The target is single-stranded DNA-binding protein from Mycobacteriales.

Target sequence: MYETHGTVVGTIITAPVTRSNSDGEEFLSFRMASTVRRRDFSTGDWRDGSTLYLTVTCRRRLMAGVAQSLAKGDPVMVTGEMQTSEYTSRDGTARSDLQLRATAIGPDLSRCTVTVERERRAAPDAVGDATAVPDADSLVA

Starting nanobody, numbered sequentially rather than by an antibody scheme: DVQLVESGGGLVQPGGSLRLSCAASESIASFLAMAWYRQGPGEQRELVAVILDSGLEIYADSVKGRFTISRDNAKNMVYLLMSNLRPEDTAVYYCNRGRRGPWGQGTQVTVSS

The predicted pose of the binder on its target:
């Protein structure tokens, strides 16, 4: 009901690493930074404004794409569910961290070029696939 | 700089099995992932399987349940065990550390009766 979904554009600032949650489910995690660029009206030059830092987590098929395609320093756009994660550091200090559970991640093409290696889509896997009927009389042409 | 050499391809009948090997010229232990790709005639290269440094295996839907990826960091080897092969698995198979790493020459797999 009150889930926050957002899109953040920025740069990967730590190498992606594998982690596990308390249920043993594995995911990839990395930090990213999103820095606002502001035009200096007096000079016409661009300069850095505020920076948003967050932890991005990736699961399932997204893990393979990230592990194969992205690294520290890469310009990215991430989208997904955002929340604050609270924890206690080793020294007992309360800490909080902005987290995004990614549903999609892509390169920011304003800052790079890429080559896409598309996965071949398996034929639609309707229940009762080709194993059920070898007849060539398909539903549609 | 790492050199990757694929081997183990060949001609096999439908339903058969093959084991592909990928030998790396240097340590793969620090690589986040190693992967197998394949490219059929006239097709773009596609991802088949990924194995992460944790040992987690991730498969394309078209091969899930039939193929098994593994890595042996001590031997600098990555393997792809292919079972229940189908004609559509016919391709040149490549191993790779990621899109930023080098491609090897590949190994041909042909599935035909």

All structures and binding effects here are computed predictions, not experimental measurements.

## Step 1: Position 52

Problem: Does mutating the binder's Leu52 to Ile tighten or loosen binding?

Solution: It loosens binding greatly, by prediction. Leu52, in the CDR2 loop, only grazes the target's Thr18 and Ala67, yet the variant has no reliable bound pose. Those light contacts do not explain the loss, though branching nearer the backbone may disturb the loop. Leucine stays.

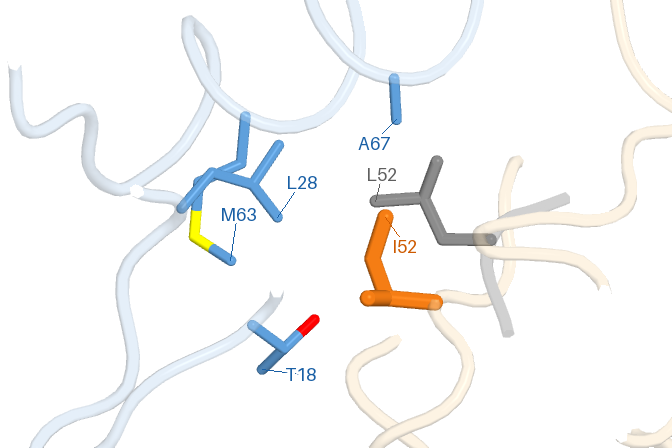
Leu52 to Ile, with the old side chain gray, the new one orange, and target residues Thr18, Leu28, Met63 and Ala67 blue. Only one of the repeated predictions is pictured each time, with dashes for its possible hydrogen bonds; only those that persist from model to model count as bonds in the text.

## Step 2: Position 32

Problem: Is there any cause for worry in mutating the binder's Leu32 to Val?

Solution: Yes, binding is predicted to worsen sharply. Leu32, in CDR1, rests on a hydrophobic patch formed by the target's Pro16, Leu28 and Ala67. With valine, the binder cannot be placed with confidence, perhaps because the shorter side chain fails to span that patch. We keep leucine.

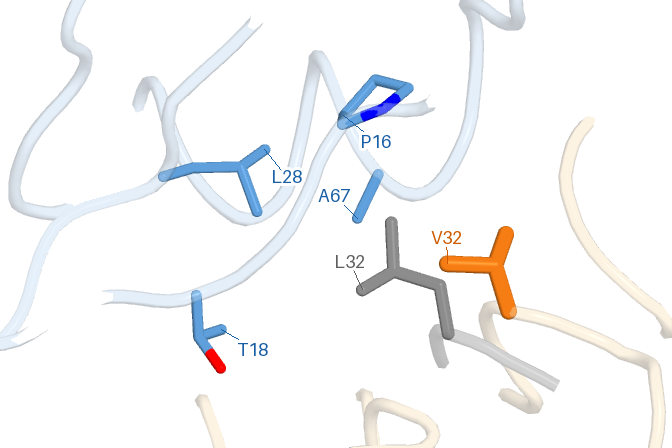
Leu32 to Val, with target residues Pro16, Thr18, Leu28 and Ala67.

## Step 3: Positions 54 and 57

Problem: In which direction do the binder mutations Ser54 to Gly and Glu57 to Lys together push binding?

Solution: Steeply downward in the prediction, so both are dropped. Within CDR2, Ser54 lies against the target's Thr18 and hydrogen-bonds to its Glu26, while Glu57 has no lasting target contact. The variant finds no convincing pose. Glycine removes a hydroxyl and lysine reverses a charge, but we cannot separate their effects.

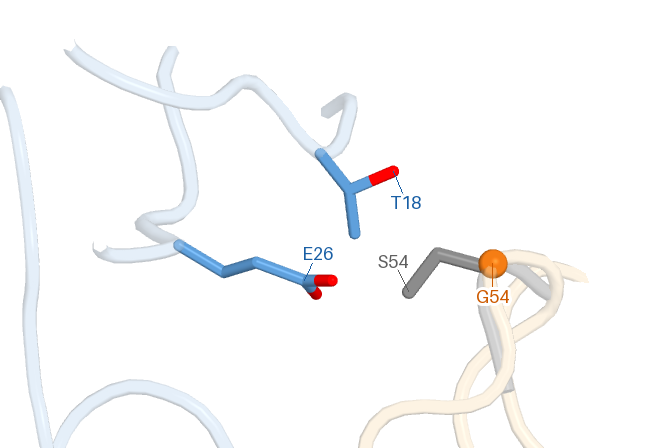
Ser54 to Gly, laid onto the earlier design's pose, with target residues Thr18 and Glu26.

## Step 4: Position 33

Problem: Does Ala33 to Arg make a stronger or a weaker binder than the best design so far?

Solution: A far weaker one, as modelled. Ala33, in CDR1, brushes the target's Ala67 and Gln68. With arginine, the binding arrangement becomes uncertain, which suggests too little room beside this target helix for a long, charged side chain. Alanine stays.

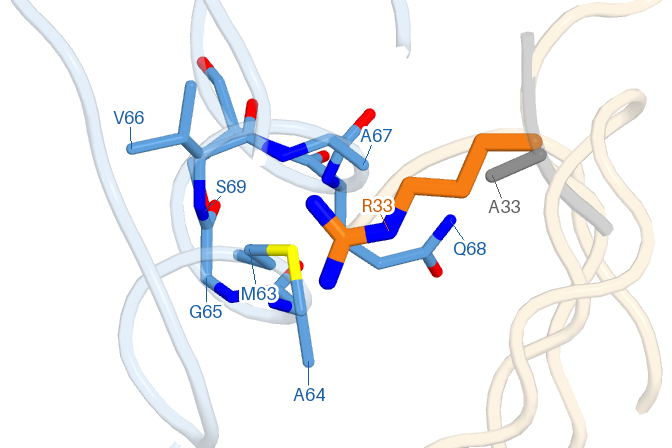
Ala33 to Arg, laid onto the earlier design's pose, with target residues Met63 through Ser69.

## Step 5: Position 32

Problem: What is your call on the binder's Leu32 to Tyr: keep, cut or indifferent?

Solution: Cut, because predicted binding falls heavily. Leucine's packing against the target's Pro16, Leu28 and Ala67 gives way to an unresolved pose. Since smaller valine and larger, more polar tyrosine both fare badly, the patch seems to select for shape as well as hydrophobicity.

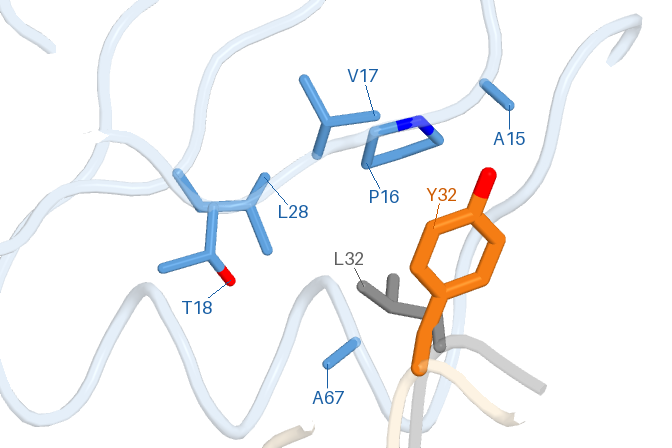
Leu32 to Tyr, with target residues Ala15 through Thr18, Leu28 and Ala67.

## Step 6: Position 50

Problem: How would you characterise the effect of the binder's Val50 to Thr?

Solution: Predicted binding is severely impaired. Val50, in CDR2, sits against the target's Ala64 and Gln68, whereas the variant yields no dependable complex. Threonine has nearly the same shape but trades a methyl for a hydroxyl, which may be costly to bury. The starting design remains the best so far.

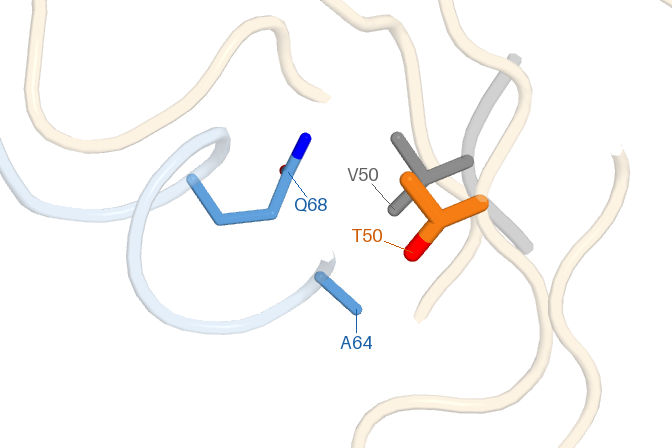
Val50 to Thr, with target residues Ala64 and Gln68.

## Step 7: Position 59

Problem: With the binder's Tyr59 changed to Pro, is binding tightened or loosened?

Solution: Tightened, according to the prediction. Both residues at this CDR2 position only skim the target's Arg61, so the contacts do not explain the gain. Proline restricts the backbone and might steady neighbouring residues in a useful shape. Pro59 joins the best design so far.

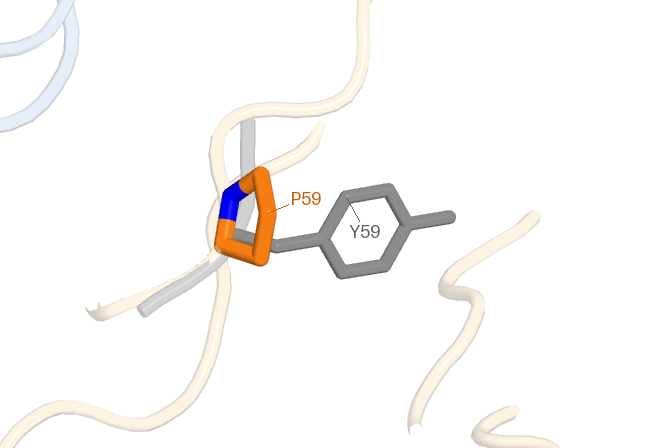
Tyr59 to Pro, with no target residue close enough to be drawn.

## Step 8: Position 58

Problem: Is there any cause for concern in mutating the binder's Ile58 to Phe?

Solution: No, it is expected to enhance binding, and we carry it forward. Ile58, in CDR2, contacts the target's Met63 and Ala64. Phenylalanine keeps both and also reaches target Arg60 and Arg61, plausibly because its broad ring covers more surface. Relative to the previous design, the binder also gains packing of Leu32 against target Leu28 and of Leu52 against target Met63.

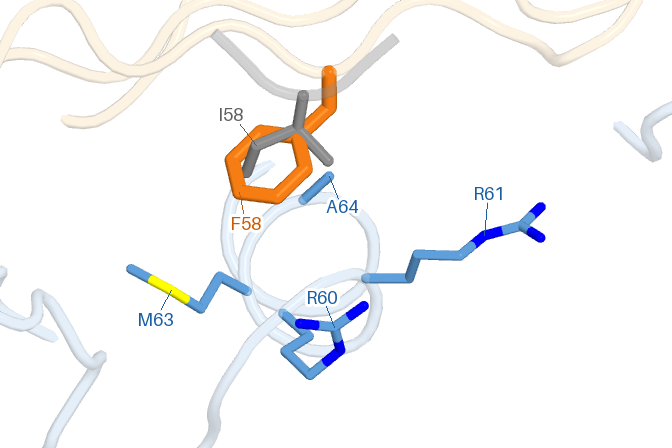
Ile58 to Phe, with target residues Arg60, Arg61, Met63 and Ala64.

## Step 9: Position 52

Problem: Which way does the binder's Leu52 to Asn move binding?

Solution: Far downward, as computed. Leu52 now leans on the target's Met63, and asparagine leaves the binder without a credible placement. A polar amide is probably a poor partner for methionine. Isoleucine also fares badly here, so leucine's particular shape seems to matter, and we retain it.

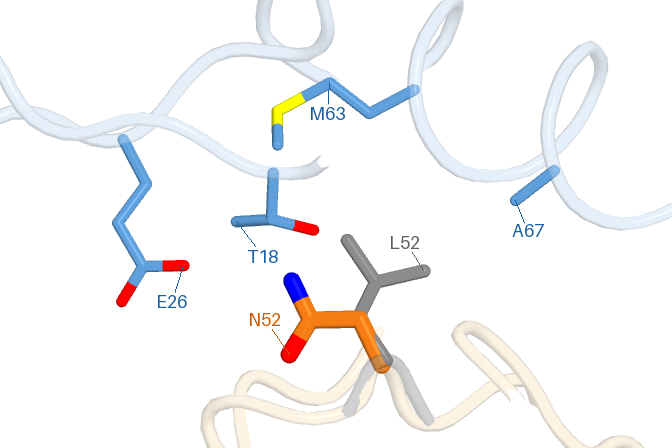
Leu52 to Asn, laid onto the earlier design's pose, with target residues Thr18, Glu26, Met63 and Ala67.

## Step 10: Position 33

Problem: Which better describes the Ala33 to Tyr variant, a stronger binder or a weaker one?

Solution: A much weaker one, by prediction. In the best design so far, Ala33 fits against the target's Ala67. With tyrosine, no trustworthy pose emerges. A gap that suits two methyl groups is unlikely to admit an aromatic ring, and we discard the mutation.

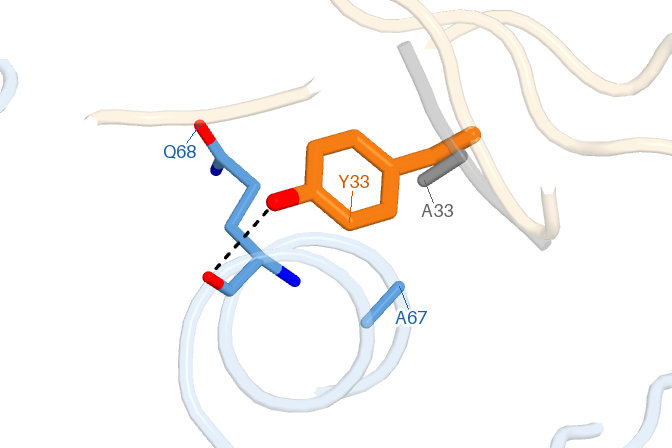
Ala33 to Tyr, with target residues Ala67 and Gln68.

## Step 11: Position 54

Problem: Would you keep the binder's Ser54 to Phe, cut it, or be indifferent?

Solution: Cut it, as modelled binding is much worse. Phenylalanine lies against the target's Thr18, Arg19 and Glu26, but serine's hydrogen bond to Glu26 is gone. Extra packing apparently cannot make up for placing a nonpolar ring on this polar strand surface.

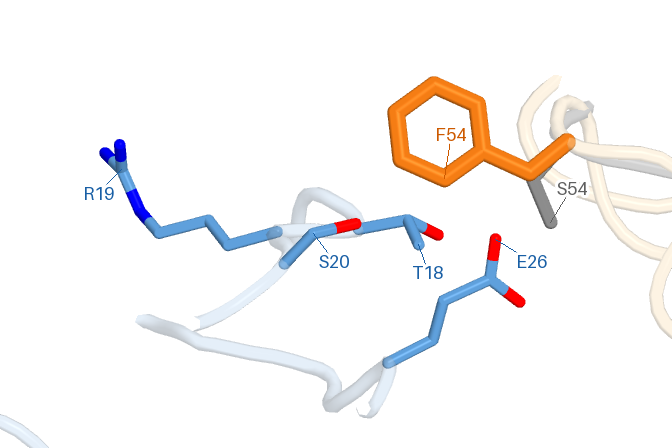
Ser54 to Phe, with target residues Thr18, Arg19, Ser20 and Glu26.

## Step 12: Position 33

Problem: How would you describe binding after the binder's Ala33 is mutated to Lys?

Solution: Badly impaired, in the prediction. Alanine nestles against the target's Ala67, while the lysine variant has no well-defined pose. Arginine, tyrosine and lysine all add considerable bulk, so crowding is a likelier common cause than charge. Alanine stays.

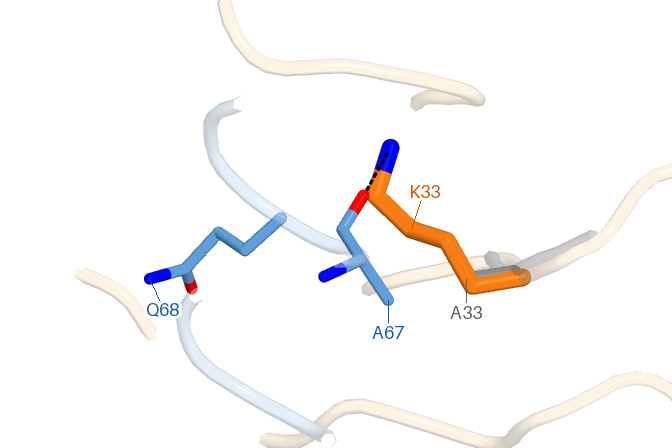
Ala33 to Lys, with target residues Ala67 and Gln68.

## Step 13: Positions 54 and 99

Problem: Do the binder mutations Ser54 to Ala and Arg99 to Glu together tighten or loosen binding?

Solution: They are predicted to loosen it greatly, and neither is kept. Ala54 loses the hydrogen bond to the target's Glu26 and only grazes that residue and Thr18. In CDR3, Glu99 preserves arginine's backbone-to-backbone hydrogen bond with target Gln68. The missing hydroxyl, the reversed charge or both could be responsible.

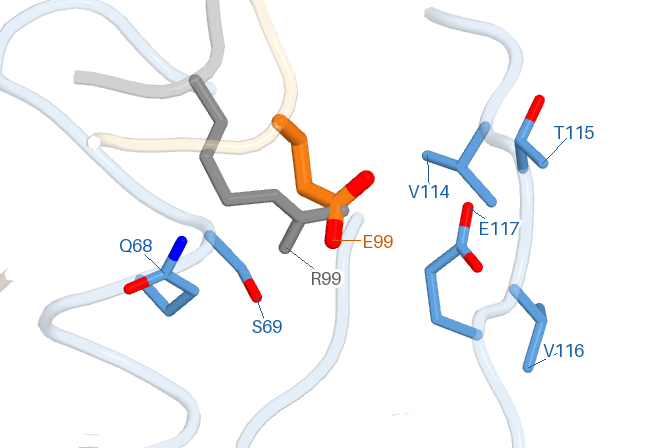
Arg99 to Glu, with target residues Gln68, Ser69 and Val114 through Glu117.

## Step 14: Position 35

Problem: Need we worry about mutating the binder's Ala35 to Gln?

Solution: Yes, predicted binding drops sharply, so alanine stays. Both residues at this CDR1 position contact the target's Gln68. Elsewhere, the binder's Tyr37 gains a hydrogen bond to target Glu117 and its Ser54 gains packing against target Thr18, while its Ala60 loses contact with target Glu119. These exchanges do not readily explain so large a loss, although the longer side chain may shift how the binder sits.

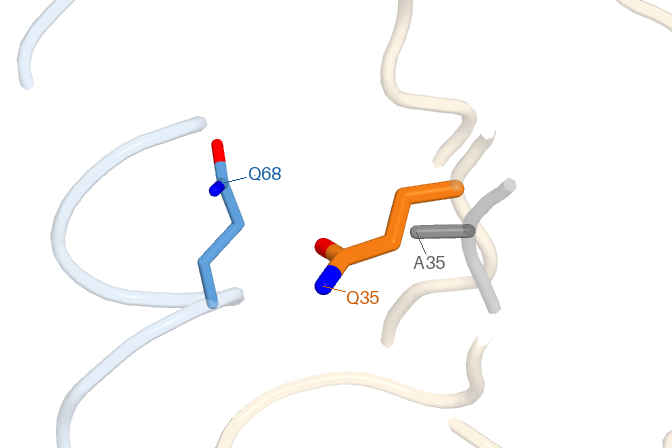
Ala35 to Gln, with target residue Gln68.

## Step 15: Position 32

Problem: With Pro59 and Phe58 now in the binder, what is your call on Leu32 to Tyr: keep, cut or indifferent?

Solution: Cut, since computed binding is again far worse. Leucine here touches the target's Pro16, Val17, Leu28 and Ala67, and tyrosine once more leaves the pose in doubt. The CDR2 changes do not seem to make this patch any more accommodating.

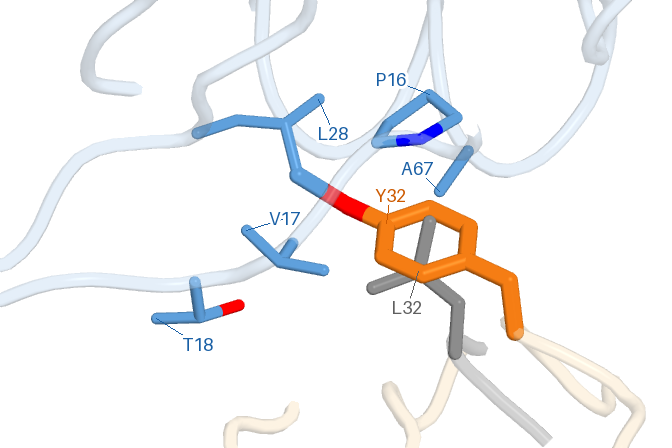
Leu32 to Tyr, with target residues Pro16, Val17, Thr18, Leu28 and Ala67.

## Step 16: Position 99

Problem: In which direction does the binder's Arg99 to Phe push binding?

Solution: Strongly downward, by prediction. The backbone hydrogen bond with the target's Gln68 survives, and the ring adds contact with its Ser69, so the contacts leave the loss unexplained. Both replacements tried here remove a positive charge, which may matter. Arginine stays.

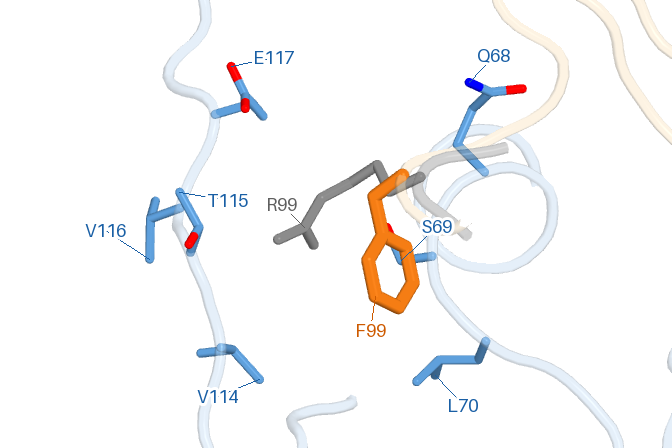
Arg99 to Phe, with target residues Gln68 through Leu70 and Val114 through Glu117.

## Step 17: Position 56

Problem: Is the Leu56 to Met variant a stronger or a weaker binder than the best design so far?

Solution: Neither, as it is predicted to bind about equally well. Both side chains at this CDR2 position rest against the target's Glu26 and Met63. Methionine is similar in size and also hydrophobic, so it appears to do the same job. Leucine is retained.

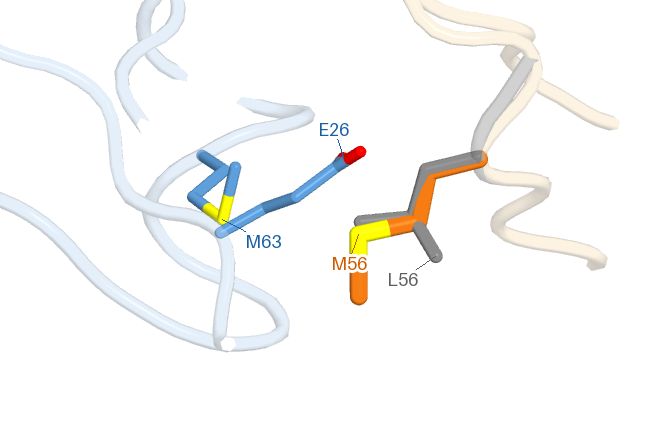
Leu56 to Met, with target residues Glu26 and Met63.

## Step 18: Positions 54 and 56

Problem: How would you characterise the combined effect of the binder's Ser54 to Arg and Leu56 to Arg?

Solution: Predicted binding improves, and both are kept. Arg54 gives up serine's hydrogen bond to the target's Glu26 but forms others with its Ser20 and with the side chain and backbone of its Thr18. It also lies along target Thr18, Arg19 and Glu26. Arg56 trades leucine's packing for glancing contact with target Glu26, Arg60 and Met63. The new hydrogen bonds are a plausible source of the gain, but neither mutation is tested alone.

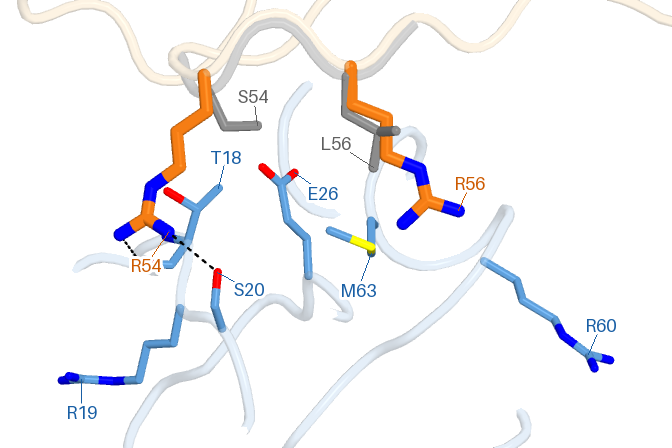
Ser54 to Arg and Leu56 to Arg, with target residues Thr18, Arg19, Ser20, Glu26, Arg60 and Met63.

## What the target wants

The best design overall carries Tyr59 to Pro, Ile58 to Phe, Ser54 to Arg and Leu56 to Arg. It has a confidently modelled interface and is predicted to bind far better than the starting design.

Final sequence: DVQLVESGGGLVQPGGSLRLSCAASESIASFLAMAWYRQGPGEQRELVAVILDRGREFPADSVKGRFTISRDNAKNMVYLLMSNLRPEDTAVYYCNRGRRGPWGQGTQVTVSS

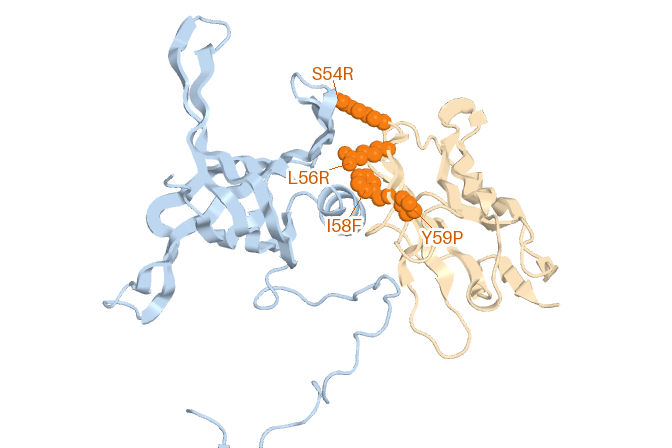
The whole final complex, with the target pale blue, the binder pale orange and the side chains that differ from the start as orange spheres.

The predictions favor a closely fitted nonpolar core against the target's Met63 to Gln68 helix and nearby Pro16 and Leu28. On the binder, that means leucine at 32 and 52, valine at 50 and small alanines at 33 and 35. Position 58 benefits from phenylalanine's larger ring, and proline at 59 helps, perhaps indirectly.

Around this core, they favor polar partners. Binder position 54 seems to need a hydrogen-bonding side chain, and does best as arginine paired with Arg56. In the final model, the binder's Arg99 holds the backbone of target Gln68 and forms a salt bridge with target Asp74. The framework contributes too, though no step probes it: Tyr37 hydrogen-bonds to target Gln68, Glu43 and Glu46 pair with target Arg120, and Asp61 pairs with target Arg61.

The predictions argue against bulk at binder positions 33 and 35, polar replacements at 50 and 52, and phenylalanine at 54 or 99. They also disfavor reshaping Leu32 or Leu52, where even a conservative hydrophobic swap brings a large loss in predicted binding.